The binder covered a mostly helical surface on a NERD domain-containing protein from Bacteroidota, where nonpolar side chains and a tryptophan lay among lysines, arginines and a few acidic residues. All structures and outcomes here came from a structural model, so they are plausible predictions that no experiment has checked.

Target sequence: MTFQEKNLQFDFDKNHWTYLLKFDGARDYKNASANLQNTKGVDISGILNKNSLVLMEVKDYRGHRIKNKPKFTDGQEALWLTTAHKFKDTISVIVGAARNSTHEKETFQSYLEFLKNEGRELVFILWLEQDTPLAKKNRKVKSDRQEYVLQQKLKRSLKWLTTKVKIIDKSTNLFSKSLSVTYI

Starting minibinder: SEEELTDALERAAKSGKSSRIVRAGLAYFAESSISFSRFFRIFYRVAKEETKDEDLIDFLERIVS

Structure prediction before any mutation:
């Protein structure tokens, strides 16, 4: 199954992934979020190996480093803050839509089953593509530190839900056996 | 009933882990007819009384506001 987000193509192996949804495009998401003020969902959702509910937000900042620089500082535009809100809002939408779903009924009911069941995992993924720090060693060290701080803030804000919170890109793809990602 | 939800959340709160409170609440919600609004109002009230998890409380407050 193939999804396109930004300038990325995500190719999911359906032998491993079930109930794949372009979450922010789903009819039941739109209906549920219309009744909730300022609600935003993640980009992609799915169940991996019948064990993990994976919720994925995709950010492609390649070629836009200067425009997106404020998102790596503290403030209202902080990437960790806005991403945490999207993950949390996704949880509330799943709960609401599982009760009132008419279009993706089995999908949202399966998602709720994974949220309530201690034997299942909840995994938050920020898929973050950035320009490679090419010129100098200190640029790479600074970039690695920024991503580490981002991940720690995101993990702390979501610990009440799960500890499975990761920032990855094409080169660090945790799902490489069942998910192929190509630049468009 | 709303009393049953309250009791389930309070029991889960004794674990000291907010993730267990969330799972207990969702398990009740999935098997009951309680409305979305009433569910989260009760959840918010219990979380405020039984936890110090500011991230959970802030999340619930935003939903019930």
């Amino acid at each position: 199954m193939t999804f396109q987000e930004k300038n990325l193509q995500f190719d999911f192996d359906k032998n491993h992934w079930t109930y794949l949804l372009k979450f922010d495009g789903a009819r039941d998401y739109k209906n549920a979020s219309a009744n909730l003020q300022n609600t935003k969902g993640v980009d992609i959702s799915g169940i991996l190996n019948k064990n993990s509910l994976v919720l994925m937000e995709v950010k492609d900042y390649r070629g836009h480093r200067i425009k997106n620089k404020p998102k790596f500082t503290d403030g209202q535009e902080a990437l960790w803050l806005t991403t945490a809100h999207k993950f949390k809002d996704t949880i509330s939408v799943i709960v609401g839509a599982a009760r009132n779903s008419t279009h993706e009924k089995e999908t949202f009911q399966s998602y709720l089953e994974f949220l309530k069941n201690e034997g299942r995992e909840l995994v938050f993924i920020l898929w973050l593509e950035q320009d490679t720090p090419l010129a100098k060693k200190n640029r790479k060290v600074k970039s690695d530190r920024q991503e580490y701080v981002l991940q720690q803030k995101l993990k702390r804000s979501l610990k009440w839900l799960t500890t499975k919170v990761k920032i990855i890109d094409k080169s660090t793809n945790l799902f490489s056996k069942s998910l192929s990602v190509t630049y468009i | 009933s709303e009393e049953e939800l309250t009791d389930a959340l309070e029991r889960a709160a004794k674990s000291g882990k907010s993730s267990r409170i969330v799972r207990a609440g969702l398990a009740y919600f999935a098997e009951s007819s309680i409305s979305f609004s009433r569910f989260f109002r009760i959840f918010y009230r219990v979380a405020k009384e039984e936890t110090k998890d500011e991230d959970l409380i802030d999340f619930l407050e935003r939903i019930v506001s």

The binder's second helix ran from the target's Trp160 past Lys116 to Val95. The following loop met the target's Arg99, the third helix also reached Val95, and the fourth lay against Lys88, Asp89, Ser92 and Trp160.

The first design carried L26M/L56H. The binder's Leu26 had rested on the target's Val95, Leu112, Leu115 and Lys116, and its Leu56 on Trp160. By the model, this design was much less likely to bind than the start, which was retained. It had no reliable placement, perhaps because a flexible methionine and a polar histidine fitted these nonpolar contacts poorly.

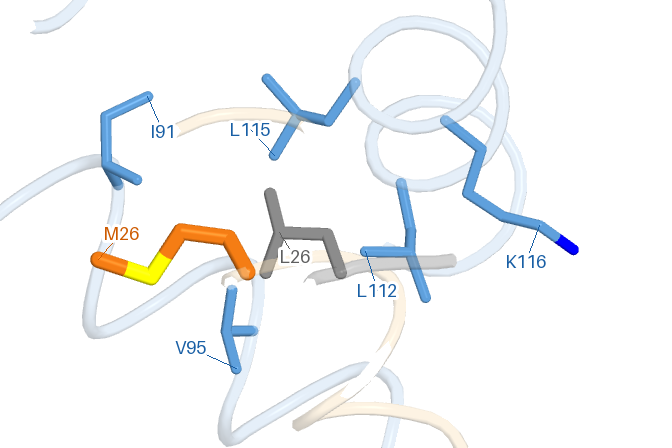
L26M near the target's Val95, Leu112, Leu115 and Lys116, with the old side chain gray, the new one orange and target residues blue. These views use one predicted model apiece and draw its polar contacts as dashes; the description keeps to bonds found in a majority of the models.

In S19Q/I63T, the binder's Ser19 had shared a backbone hydrogen bond with the target's Trp160, and its Ile63 had touched Ser92. The pair was expected to help greatly and became the best design so far. Gln19 kept that bond, added one to the target's Lys159 backbone and lay against Trp160 and Leu161, while Thr63 hydrogen-bonded to Ser92. The binder's Phe59 also gained the target's Ile91, and its Arg62 gained His85. Glutamine's longer reach probably contributed, though neither edit was tested alone.

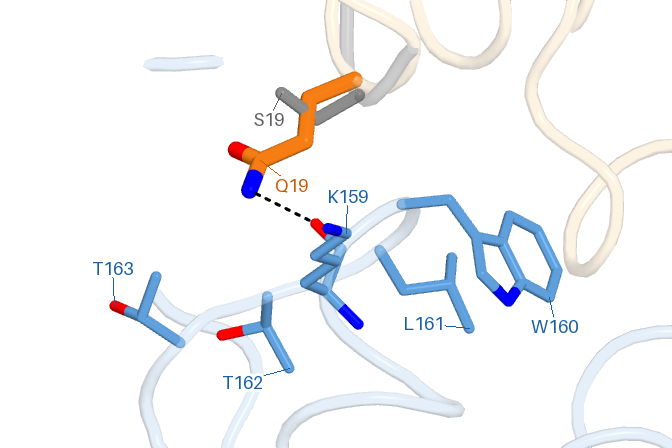
S19Q beside the target's Lys159, Trp160 and Leu161.

D53A/R62H came next. The binder's Asp53 had only grazed the target's Trp160, whereas its Arg62 had bonded to the Asn38 backbone, touched His85 and formed a salt bridge with Asp89. The edits were expected to hurt badly and were dropped. The model could not settle on a complex; histidine, shorter and mostly neutral, was probably a poor partner for the target's aspartate.

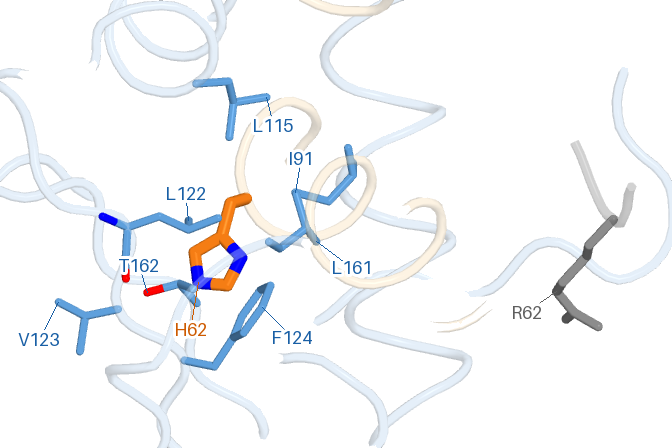
R62H overlaid on the earlier design's pose, with target residues including Ile91, Leu115 and Leu161.

V22L/F59Y altered the binder's Val22, which touched the target's Trp160, and its Phe59, which touched Lys88, Ile91 and Trp160. Predicted binding was essentially unchanged, and the edits were not kept. Leu22 and Tyr59 both still met the tryptophan, and Tyr59 traded the target's Ile91 for a hydrogen bond to Ser92. Gains and losses, here and elsewhere, may have cancelled.

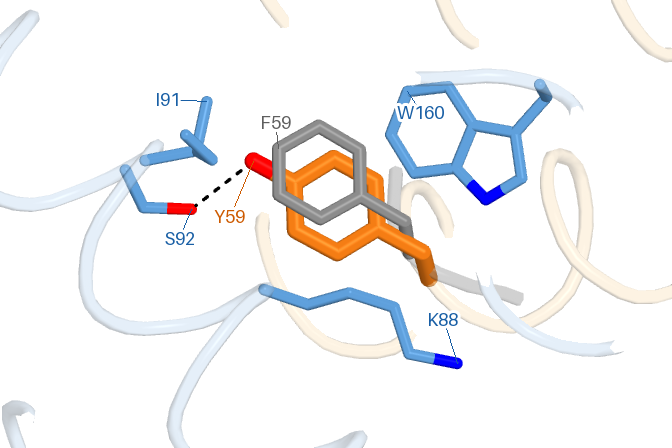
F59Y among the target's Lys88, Ile91, Ser92 and Trp160.

S18L/L56F enlarged the binder's Ser18 and Leu56, both in contact with the target's Trp160. The model rated the result far less likely to bind, and it was set aside. No dependable pose emerged, possibly because the extra bulk crowded the tryptophan.

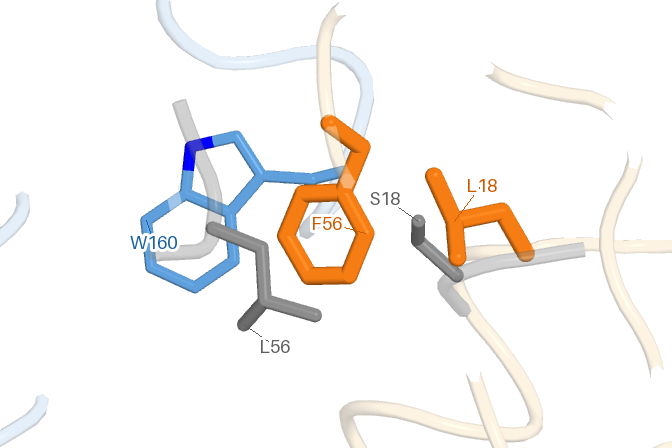
S18L and L56F around the target's Trp160.

Before A27L/T63E, the binder's Ala27 had brushed the target's Lys116, and its Thr63 had hydrogen-bonded to Ser92. This pair was expected to do considerable harm and was discarded. With the complex uncertain, one possible explanation was repulsion between the new glutamate and the target's nearby Asp89.

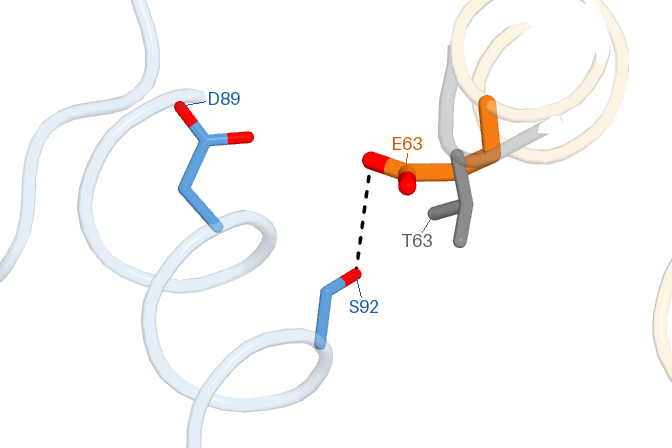
T63E near the target's Asp89 and Ser92.

I34L/L56I swapped isomers at the binder's Ile34, whose backbone bonded to the target's Arg99, and its Leu56, beside Trp160. The design was much less likely to bind, by the model, and went no further. It lacked a trustworthy pose. Since side-chain size was preserved, the position of the branch may have mattered at either site.

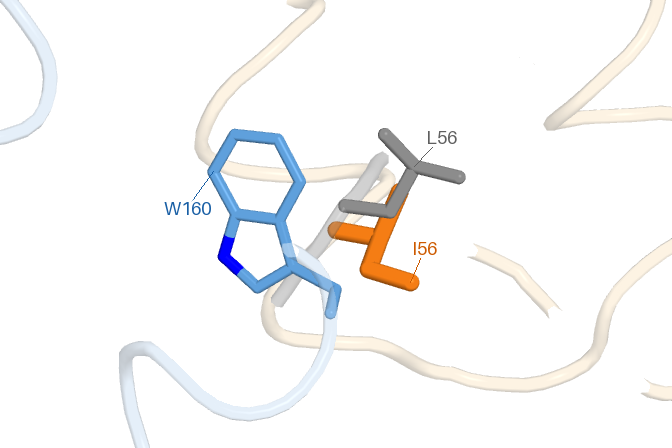
L56I overlaid on the earlier design's pose, next to the target's Trp160.

S33T/D53S changed the binder's loop residues Ser33 and Asp53, which had made only glancing contact with the target's Arg99 and Trp160, respectively. These edits were expected to hurt severely and were left behind. The model found no convincing placement, which such light contacts did not explain; the binder's own loop geometry may have been disturbed.

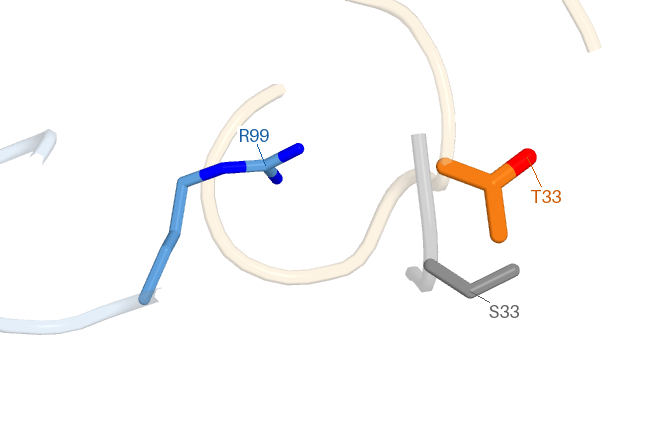
S33T beside the target's Arg99.

In F29Y/T63V, the binder's Phe29 had lain against the target's Val95, Arg99 and Leu112, with a backbone bond to Arg99, while its Thr63 had bonded to Ser92. The model judged this design more likely to bind, making it the best design so far. Tyr29 preserved the ring's contacts and added a hydrogen bond to the target's Val95 backbone. Val63 scarcely reached Ser92, and the binder's Phe59 lost the target's Ile91. The tyrosine hydroxyl was a plausible source of the gain, and the threonine's bond appeared dispensable.

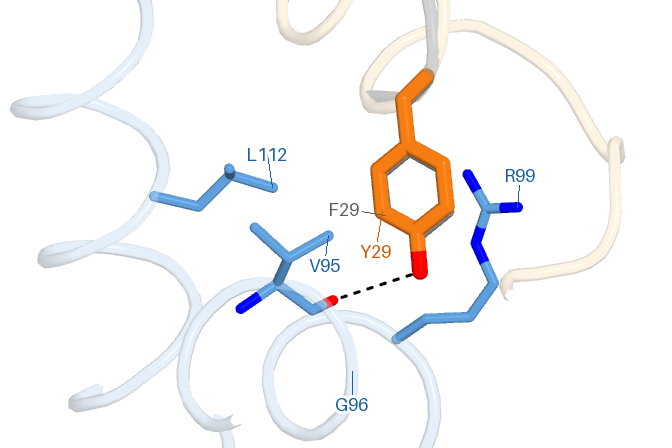
F29Y among the target's Val95, Gly96, Arg99 and Leu112.

V22I/R62K replaced the binder's Val22, on the target's Trp160, and its Arg62, paired with Asp89. A large drop in the predicted likelihood of binding followed, so neither edit was kept. No reliable pose was found. Lysine retained the charge but may have lacked arginine's reach and hydrogen-bonding geometry, or isoleucine may have fitted the tryptophan poorly.

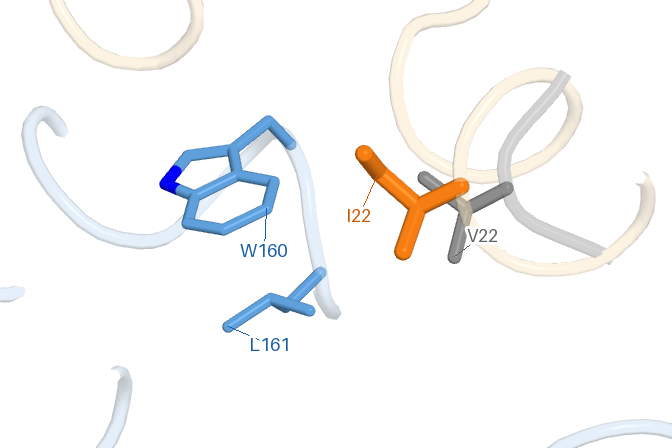
V22I near the target's Trp160 and Leu161.

K17D/A27K involved the binder's Lys17, which had no consistent target contact, and its Ala27, at the fringe of the target's Lys116. The edits were expected to help, and this became the best design so far. Asp17 still had no steady partner, Lys27 only skimmed the target's Lys116, and the binder's Arg20 lost its salt bridge to the target's Glu118. The contacts did not account for the improvement.

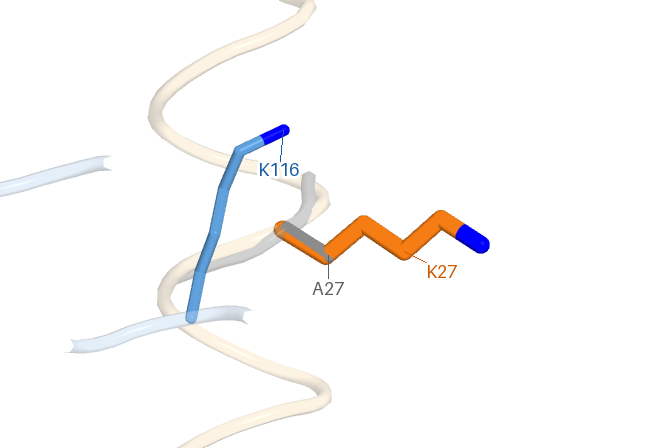
A27K beside the target's Lys116.

S32D/F40M changed the binder's Ser32, whose backbone bonded to the target's Arg99, and its Phe40, which leaned on Val95. By the model, the design was far less likely to bind, and it was abandoned. Its placement was uncertain. Aspartate may have reshaped the loop, or losing the ring may have loosened the packing around the target's valine.

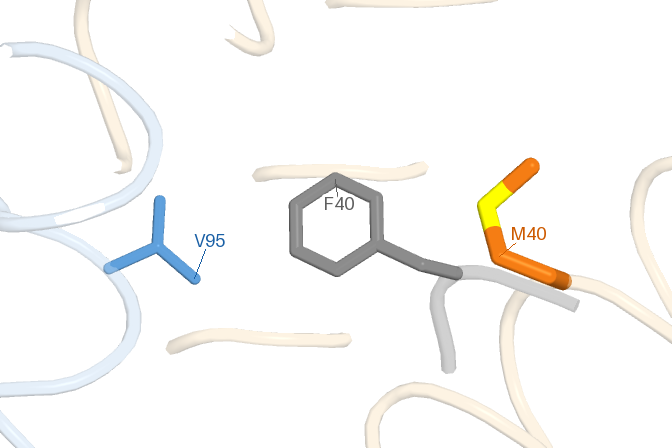
F40M overlaid on the earlier design's pose, near the target's Val95.

L26M/S35E revisited the binder's Leu26, set among the target's Val95, Leu112, Leu115 and Lys116, along with its Ser35, which grazed Arg99. The combination was expected to hurt a great deal and was not carried forward. Met26 kept the same partners, and Glu35 remained marginal. The binder's Phe36 and Phe59 both lost the target's Ser92, while its Arg23, Ala30 and Glu31 gained contacts with the target's Phe114, Leu112 and Lys116, respectively. This suggested an unfavorable shift of the binder, though the contacts did not single out either edit.

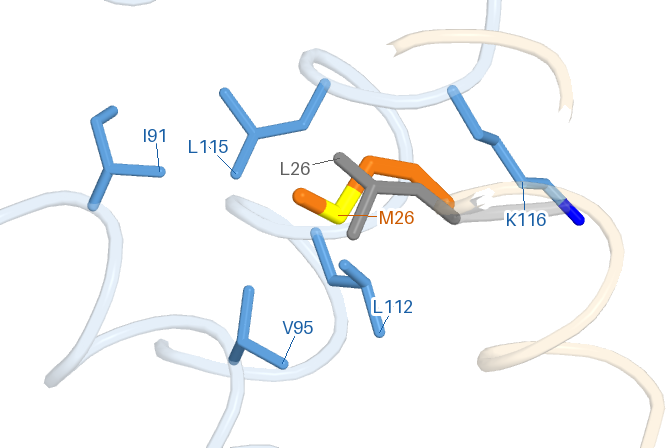
L26M among the target's Ile91, Val95, Leu112, Leu115 and Lys116.

F40Y/F59E edited the binder's Phe40, against the target's Val95, and its Phe59, against Lys88, Ser92 and Trp160. Binding became much less likely in the model, and the edits were dropped. No credible complex formed. Glutamate probably could not replace the ring's nonpolar packing, even with a target lysine close by.

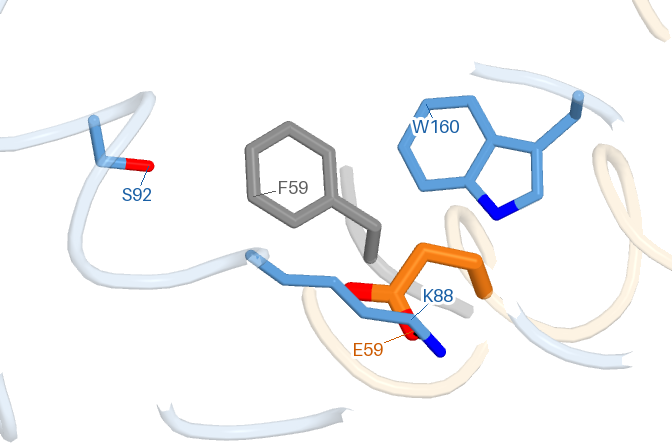
F59E near the target's Lys88, Ser92 and Trp160.

In R23L/D55E, the binder's Arg23 had lain along the target's Lys116 and Glu118, while its Asp55 had formed a salt bridge with Arg156 and touched Ser157. The pair was expected to hurt substantially and was not adopted. The pose was unreliable; leucine removed a positive charge near the target's Glu118, and the longer glutamate may have misaligned the salt bridge.

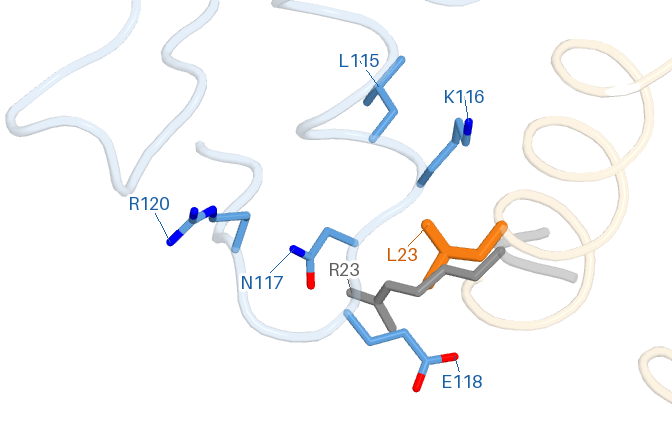
R23L near the target's Lys116, Asn117 and Glu118.

The best design overall carried K17D/S19Q/A27K/F29Y/I63V. By the model, it was far more likely to bind than the start, and its interface was confidently predicted.

Final minibinder: SEEELTDALERAAKSGDSQRIVRAGLKYYAESSISFSRFFRIFYRVAKEETKDEDLIDFLERVVS

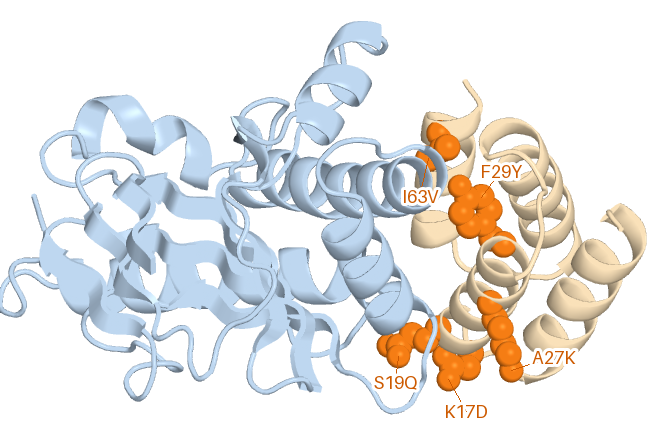
The final complex, with the target pale blue, the binder pale orange and side chains that differ from the start as orange spheres.

The predictions favored a binder that enclosed the target's Trp160, using a small serine at position 18, valine or leucine at 22, leucine at 56 and an aromatic ring at 59, with Gln19 reaching the Lys159 backbone. Over the target's Val95 and neighboring leucines, they favored Leu26, Phe36 and Phe40, plus Tyr29 to combine packing with a backbone hydrogen bond. Around the edges, the binder's Arg62 paired with the target's Asp89, its Asp55 with Arg156, and its Arg23 lay by Glu118, while the backbone at 32 and 34 held the target's Arg99. Binder position 63 accepted threonine or valine.

Edits always came in pairs, so blame remained uncertain. Still, the predictions argued against replacing the binder's Leu56, Arg62 or Asp53, against methionine at 26, and against glutamate at 59 or 63. Even conservative substitutions in the binder's contacting loops appeared in designs with much poorer predicted binding, so those loops looked best left intact.